Side-chain replacements in a nanobody against a DUF4183 protein

The target is a DUF4183 domain-containing protein from Paenibacillaceae, possibly a single domain of it: MAASLIKLFVSATASAPVATGGAATTTITPAVTRYNAAITADMITASNTTIPADSFLDDTGAAISAFPSVPSTAYIHVYVNGVIQEAGLSSLSTTQLVLSTTSAPAGAPVNVVITDLTNVSSPITTEPTISAPTITIQL

The starting nanobody, numbered sequentially along its chain, is: EVQLVESGGGLVQTGDSLRLSCAASGSIFSRARLAWFRQAPGKQRELVARVTRTGITDYADFAKVRFTISRDTAKQTVYLQMSSLRPEDTAVYYCAVFHGLDSYWGQGTQVTVSS

Computed backbone of the complex, before any changes:
């Protein structure tokens, strides 16, 4: 007769803890950068208007070499002659801004505004009270 | 105060190559955008090719395969290498320098491509 091993079987359930009170304070510090250029004849092609990044000035008035990479936490506004453009009428890369139009006149101002919301913090400022779970052991 | 002098135009046959040169005077050449335009009789002036201040090139669709723009900053010269020329490439070719809103244009050089 072979001996068998008896395994201890224990099951338990736990109630969900309940959190009461608590507070978090959210701080949003948007980073807004602006780039300005004007359309010139070398930018107008047969099918679009292609404005190289190195024709843009930043907020200090300095020429840039490239646009920044735009993170998913940022959004872009493009203005042509002071008028905001629908998102589908332009595309921005690190090297250039492409406008779908060929009809903007030379001298027209173009503005790119990038608003980056990466800097969001939401620390807990008042800790909640967490209840102890109730453990029920089933034998 | 930028002066531009084009050279290298002339009469050639279909399939020939030409290199246009544009010598620039003045201090802004290294910081400028450079371009070639052409104007055929009875047509509007059109962009052929450009090179940005940082060296990025762009071409009109008709030029993408056959033409190459380049710059030599030491010689203050921009070039347009044209290959596989066709009669429809017949035009006056102008070089241009763009710095901010200022543009400077050469007198043009005639390119004529015979069939």
């Amino acid at each position: 007769m072979a001996a068998s091993l008896i395994k201890l079987f224990v099951s338990a359930t736990a109630s969900a803890p309940v959190a009461t009170g608590g507070a978090a304070t959210t701080t949003i510090t948007p980073a807004v950068t602006r780039y300005n250029a004007a359309i010139t004849a070398d930018m107008i092609t047969a099918s679009n208007t292609t404005i190289p990044a190195d024709s843009f000035l930043d907020d200090t008035g300095a020429a840039i070499s490239a646009f920044p990479s735009v993170p998913s936490t940022a959004y872009i506004h493009v203005y042509v002659n002071g008028v905001i453009q629908e998102a589908g009428l332009s595309s921005l890369s690190t090297t250039q801004l492409v406008l779908s139009t060929t009809s903007a006149p030379a001298g027209a101002p173009v503005n790119v505004v990038i608003t980056d919301l990466t800097n969001v913090s939401s620390p807990i400022t008042t800790e909640p009270t967490i209840s102890a779970p109730t453990i029920t052991i089933q034998l | 105060e930028v002066q531009l002098v084009e050279s290298g135009g002339g009469l050639v046959q279909t399939g020939d190559s030409l290199r246009l040169s544009c010598a620039a005077s003045g201090s802004i050449f290294s910081r400028a955008r450079l371009a070639w335009f052409r104007q055929a009789p009875g047509k509007q002036r059109e962009l052929v090719a450009r090179v940005t201040r940082t060296g990025i090139t762009d071409y009109a669709d008709f030029a993408k395969v056959r033409f190459t723009i380049s710059r030599d900053t030491a010689k203050q010269t921009v070039y347009l290498q044209m290959s596989s020329l066709r009669p429809e490439d017949t035009a006056v070719y102008y070089c241009a320098v763009f710095h901010g809103l200022d543009s400077y244009w050469g007198q043009g050089t005639q390119v004529t491509v015979s069939s």

All structures and binding effects described here come from prediction rather than measurement.

Round 1 is R to K at position 33, in CDR1, where the arginine forms a salt bridge with target D42, hydrogen bonds to target T40 and rests against target S55. Introduced into the parent sequence, which is the best design so far, it produces a predicted loss in binding and is dropped. The variant cannot be placed reliably on the target. Lysine keeps the charge, so arginine's reach and broad hydrogen-bonding tip probably matter too.

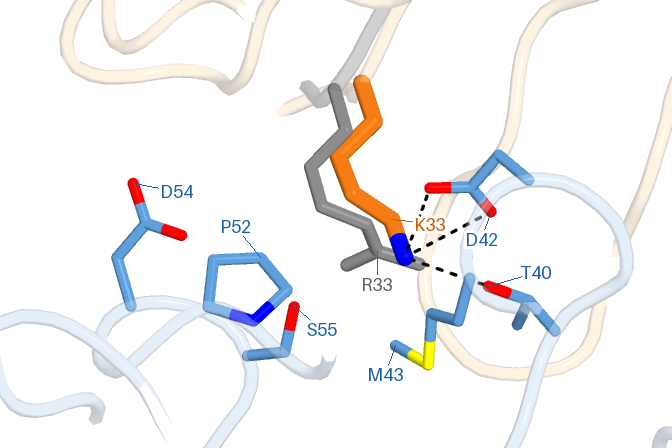
R to K at position 33 near target T40, D42 and S55, with the old side chain gray, the new one orange and target residues blue. Dashes in these pictures mark polar contacts in a single prediction; some don't hold up in repeat predictions, and the text doesn't count them.

Round 2 is R to K at position 31, a CDR1 residue with no consistent target contact. The predicted effect on affinity is beneficial, and K31 is carried forward. The lysine makes no lasting contact either. Elsewhere, binder T52 settles against target D54 and binder R33 leaves target S55, but these shifts do not clearly explain the gain.

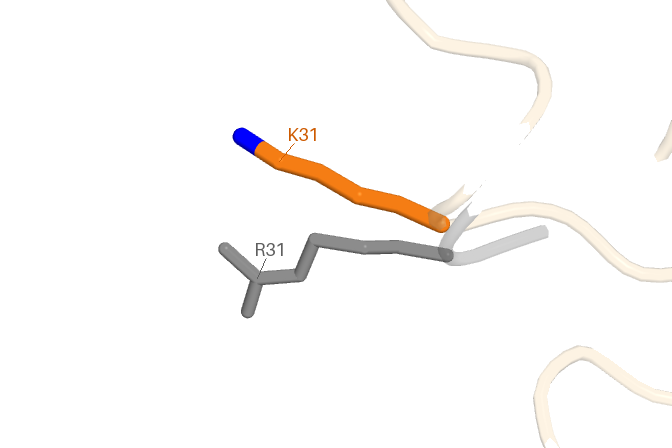
R to K at position 31, with no target residue near enough to show.

Round 3 is T to S at position 52, in CDR2. This threonine lies against target P52 and D54 and hydrogen bonds to the latter. Predicted binding deteriorates versus the parent sequence, so threonine stays. Serine keeps the hydrogen bond and the proline contact but no longer packs against target D54. Binder F37 also loses target D42, while binder R50 gains packing on target T50. The missing methyl group may cost some fit in this particular background.

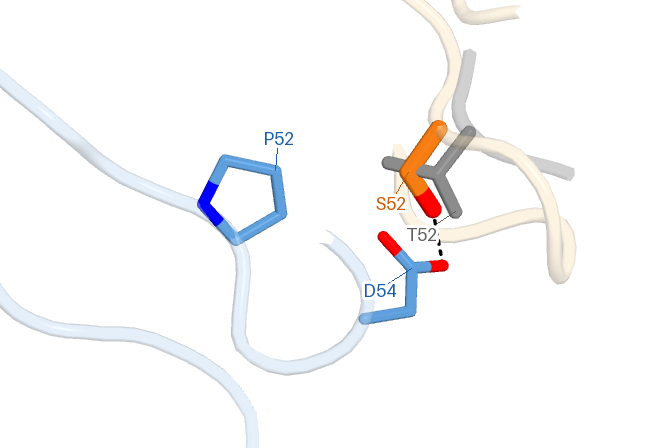
T to S at position 52, beside target P52 and D54.

Round 4 is R to K at position 53, where the CDR2 arginine leans on target D54 and hydrogen bonds to the backbone of target D54 and I64. The replacement produces a loss in predicted binding and is not kept. No dependable bound arrangement emerges. Arginine can donate hydrogen bonds in several directions, which likely suits these backbone carbonyls better than lysine's single amino group.

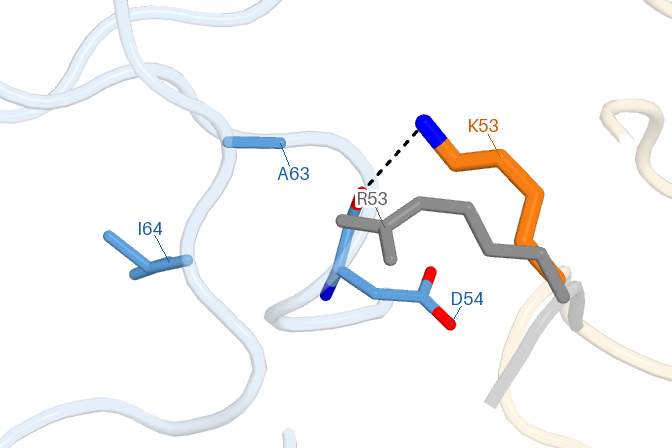
R to K at position 53, with target D54, A63 and I64.

Round 5 is A to K at position 35, a CDR1 alanine that only grazes target D42. The expected effect on affinity is strongly detrimental, and alanine remains. The binding geometry becomes uncertain. A positive charge near an aspartate sounds attractive, but there is probably too little room here for a long, charged side chain.

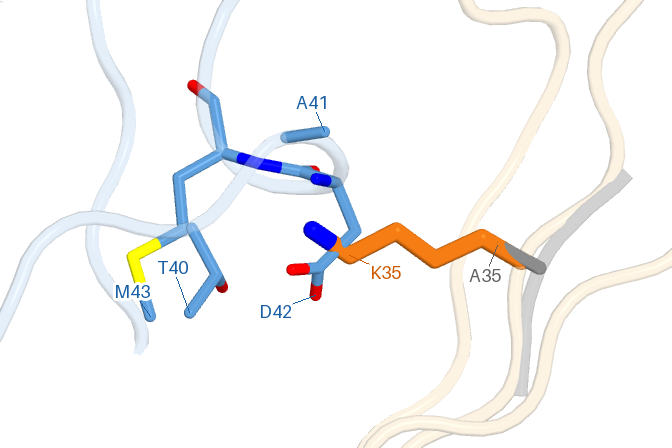
A to K at position 35, overlaid on the parent's pose near target T40, A41, D42 and M43.

Round 6 is R to D at position 53, again replacing the arginine that reaches the backbone of target D54 and I64. Predicted binding deteriorates sharply versus the parent sequence, which stands. The variant has no convincing placement. Aspartate is short, cannot donate those hydrogen bonds and puts negative charge beside target D54, which may be why it fares worse than lysine.

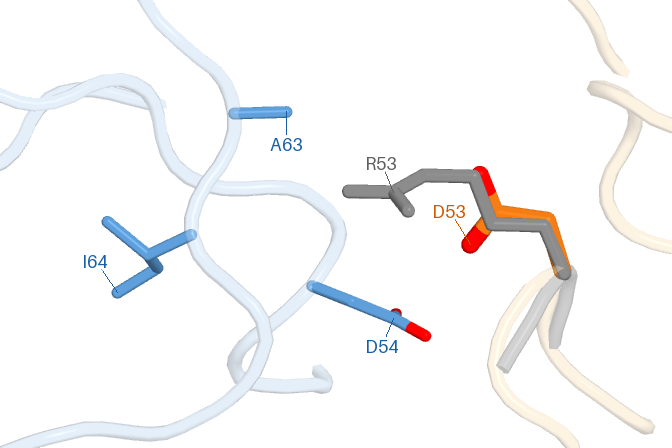
R to D at position 53, overlaid on the parent's pose near target D54, A63 and I64.

Round 7 is R to K at position 50. This CDR2 arginine lies against target D42 and P52 and hydrogen bonds to the backbone of target D42 and T50. In the parent sequence, the replacement produces a large predicted loss in binding and is discarded. The complex is no longer modelled with confidence. Lysine may bring charge into a confined spot without the hydrogen bonds needed to accommodate it.

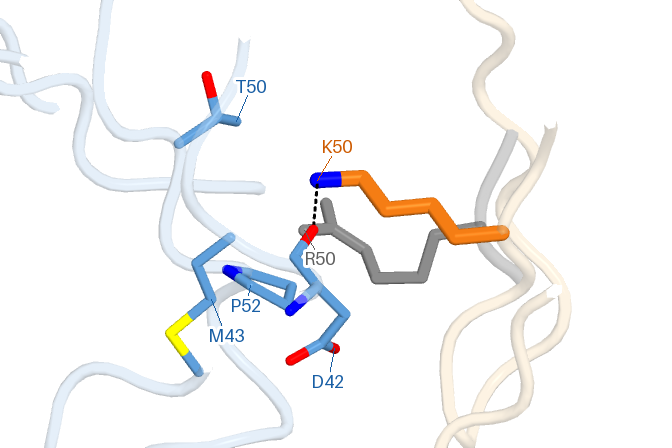
R to K at position 50, among target D42, M43, T50 and P52.

Round 8 is I to A at position 56, where the CDR2 isoleucine sits against target T95. The predicted effect on affinity is detrimental, so isoleucine is retained. Alanine has no persistent target contact, although binder R33 regains target S55. A lone methyl group seems too short to provide the nonpolar packing.

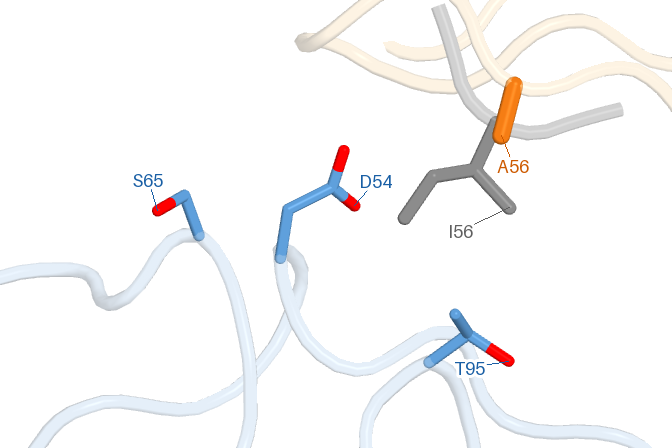
I to A at position 56, with target D54, S65 and T95.

Round 9 is D to N at position 58, a CDR2 aspartate that just brushes target T45 and T50. Predicted binding improves over the parent sequence, and N58 joins K31. The asparagine packs against target T50. Binder R50 gains a salt bridge with target D42, binder I56 reaches target P52, and framework D61 hydrogen bonds to target S47. In exchange, binder F37 loses target D42, and binder R50 and R53 lose their hydrogen bonds to the backbone of target D42 and D54, respectively. Removing a nearby negative charge may free R50 to pair with the target's aspartate.

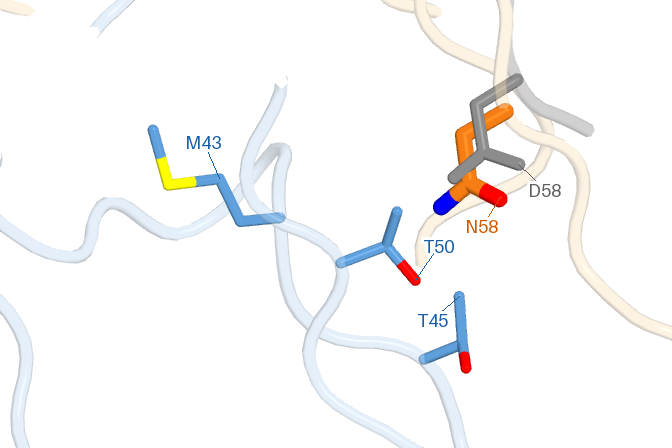
D to N at position 58, near target M43, T45 and T50.

Round 10 is T to S at position 52, now in a parent carrying N58. The threonine still touches target P52 and D54 and hydrogen bonds to the aspartate. Introduced here, the replacement produces a predicted gain in binding and is kept. Serine's own contacts match those in round 3, but binder R53 now gains backbone hydrogen bonding with target D54, and binder R33 meets target M43. Since the parents differ only at position 58, the effect appears to depend on that residue, perhaps through how CDR2 settles.

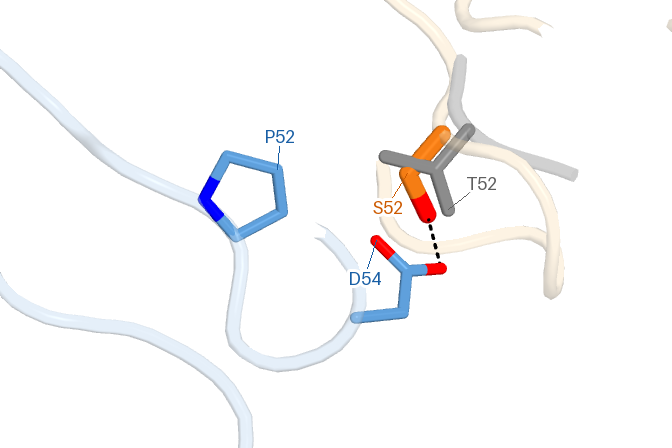
T to S at position 52 in the N58 background, beside target P52 and D54.

Round 11 is R to V at position 33. The arginine now packs against target D42 and M43, alongside its salt bridge to D42 and hydrogen bond to target T40. The predicted effect on affinity is severely detrimental, and arginine stays. No trustworthy complex is obtained. Valine lacks the length, charge and donors that lysine partly preserved, which would fit the larger loss.

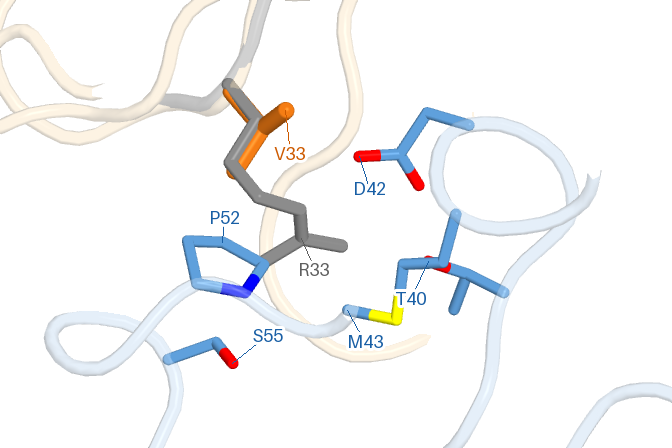
R to V at position 33, overlaid on the parent's pose near target T40, D42 and M43.

Round 12 is F to S at position 98, in CDR3, where the ring covers target T40, A41 and D42. Modelled binding deteriorates greatly versus the parent sequence, so the replacement is dropped. The nanobody's position on the target becomes unclear. A small polar residue presumably cannot stand in for that broad nonpolar surface.

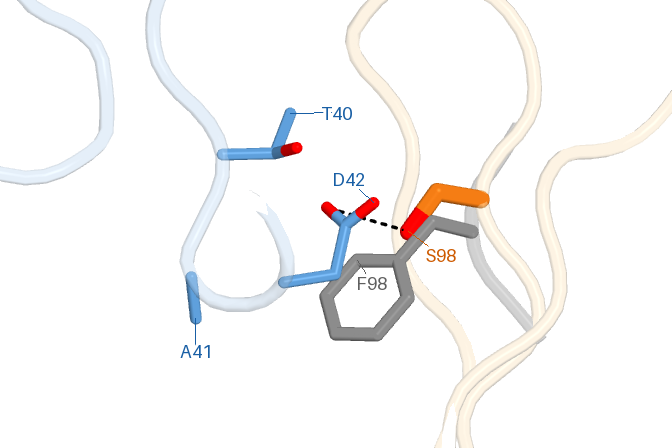
F to S at position 98, facing target T40, A41 and D42.

Round 13 is I to L at position 56, whose isoleucine now contacts both target P52 and T95. The replacement produces no net change in predicted binding, and the parent keeps isoleucine. Leucine touches the same residues. Taken with the alanine result, this suggests that nonpolar bulk matters more than the exact branching.

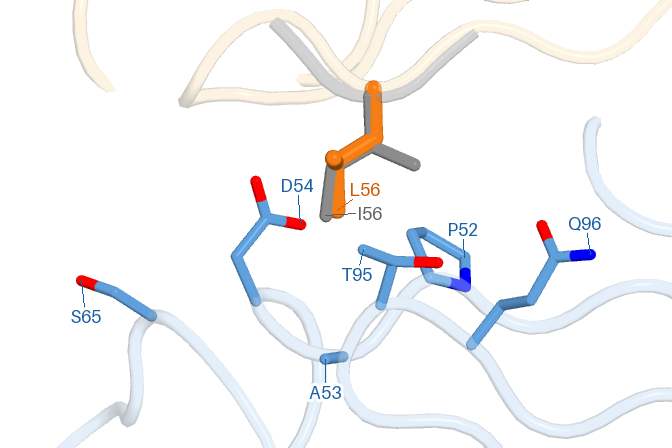
I to L at position 56, with target P52, T95 and their neighbors.

Round 14 is A to P at position 35, the alanine at the fringe of target D42. Essentially no effect on affinity is expected, and proline is not adopted. It packs against target D42, as binder F37 now does, and binder R33 gains a hydrogen bond to target S55. A compact, uncharged residue apparently fits where lysine does not, though the added contacts bring no predicted advantage.

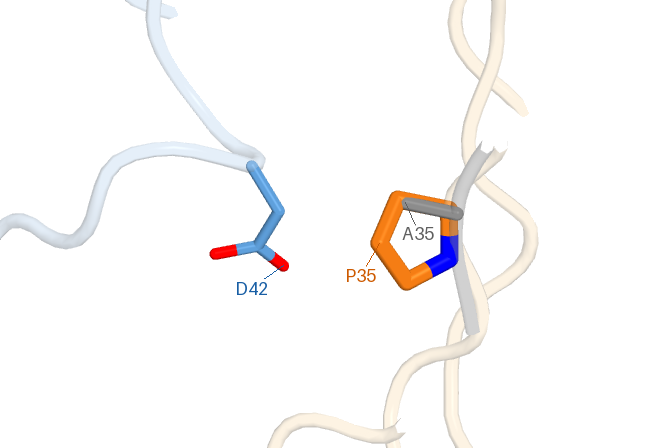
A to P at position 35, next to target D42.

Round 15 is G to L at position 100, a CDR3 glycine in only marginal contact with target T40. Predicted binding holds steady versus the parent sequence, so glycine remains. Leucine hardly reaches that threonine either, suggesting that the extra bulk lies outside the interface.

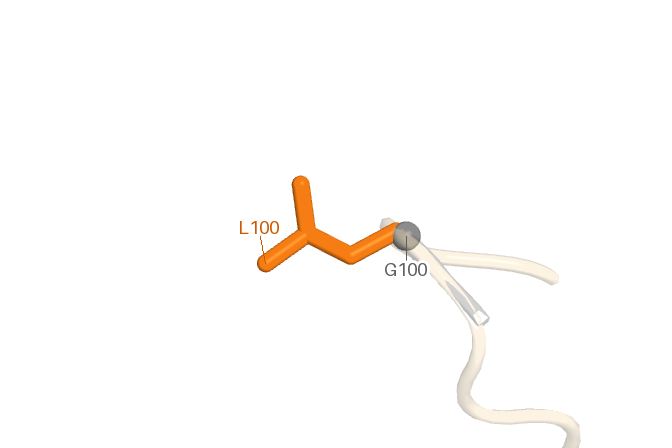
G to L at position 100, with no target residue near enough to show.

Round 16 is T to K at position 54, in CDR2. The binder's threonine packs against target D54 and hydrogen bonds to it through both backbone and side chain. Introduced into the parent sequence, lysine produces a large predicted loss in binding and is rejected. It keeps the backbone bond and packing, but loses the side-chain bond and forms no salt bridge. Binder R53 loses its own backbone's bond to target D54 and its bond to target I64, and binder D61 loses target S47, although binder R50 regains the backbone of target D42. The short hydroxyl group probably holds the aspartate in a geometry that lysine cannot match.

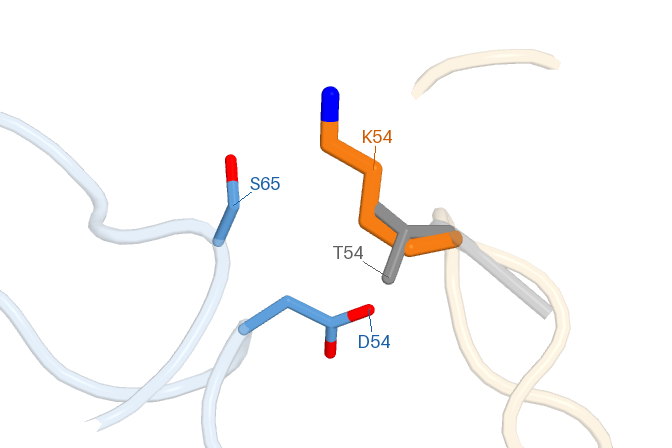
T to K at position 54, beside target D54 and S65.

Round 17 is R to L at position 50. Here the arginine packs against target D42 and P52, forms a salt bridge with that aspartate and hydrogen bonds to the backbone of target T50. The predicted effect on affinity is detrimental, and arginine is kept. Leucine retains only the packing on target D42, a contact that binder F37 gains and binder R33 loses. The lost polar bonds likely explain the drop. Leucine may fare less badly than lysine because it leaves no poorly satisfied charge, though the two were tried in different parents.

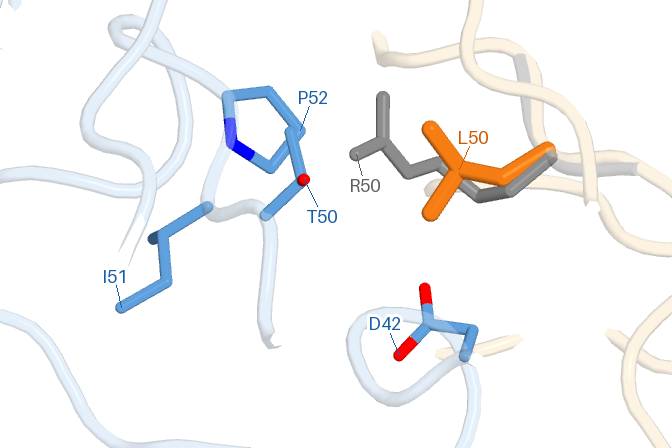
R to L at position 50, with target D42, T50, I51 and P52.

Round 18 is F to E at position 98, replacing the ring that lies across target T40, A41 and D42. Predicted binding deteriorates steeply versus the parent sequence, and phenylalanine stays. As with serine, no reliable placement results. Losing the ring is the likely shared cause, and glutamate may also repel target D42.

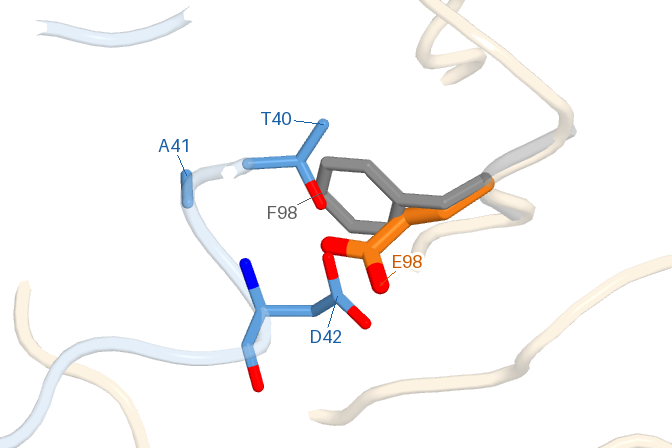
F to E at position 98, overlaid on the parent's pose near target T40, A41 and D42.

The best design overall carries R to K at position 31, T to S at position 52 and D to N at position 58. It is predicted to bind far better than the starting nanobody, with a confidently modelled interface: EVQLVESGGGLVQTGDSLRLSCAASGSIFSKARLAWFRQAPGKQRELVARVSRTGITNYADFAKVRFTISRDTAKQTVYLQMSSLRPEDTAVYYCAVFHGLDSYWGQGTQVTVSS

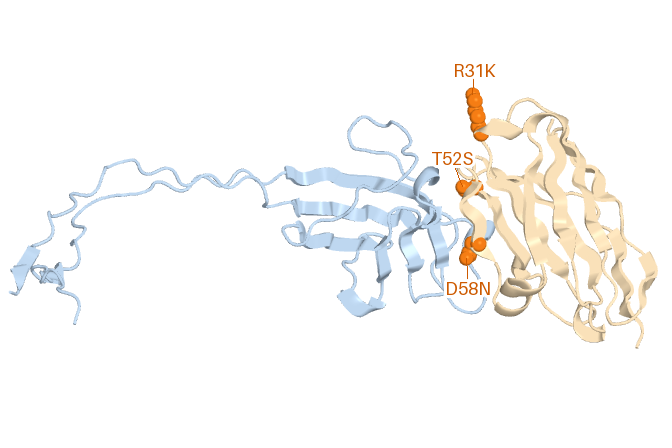
The final complex, with the target pale blue, the binder pale orange and the side chains that differ from the start as orange spheres.

The predictions favor a binder built around the target's D42 and D54. Around target D42, they favor arginines at binder positions 33 and 50 for salt bridges and hydrogen bonds, with phenylalanine at 98 covering target T40 to D42. Framework F37 and L47 add packing there but were not varied. Around target D54, they favor arginine at binder position 53 and short hydroxyl side chains at 52 and 54, with serine preferred at 52 only once 58 is a neutral asparagine. Binder position 56 suits isoleucine or leucine against target P52 and T95, position 35 suits a compact residue, and lysine at 31 is favored for no clear structural reason.

The predictions argue against lysine in place of the contacting arginines, acidic residues at binder positions 53, 58 or 98, and trimming the nonpolar side chains at 56 or 98. They also disfavor lysine at 35 or 54 despite the nearby aspartates, so this target appears to want well-placed hydrogen bonds and close packing more than added positive charge.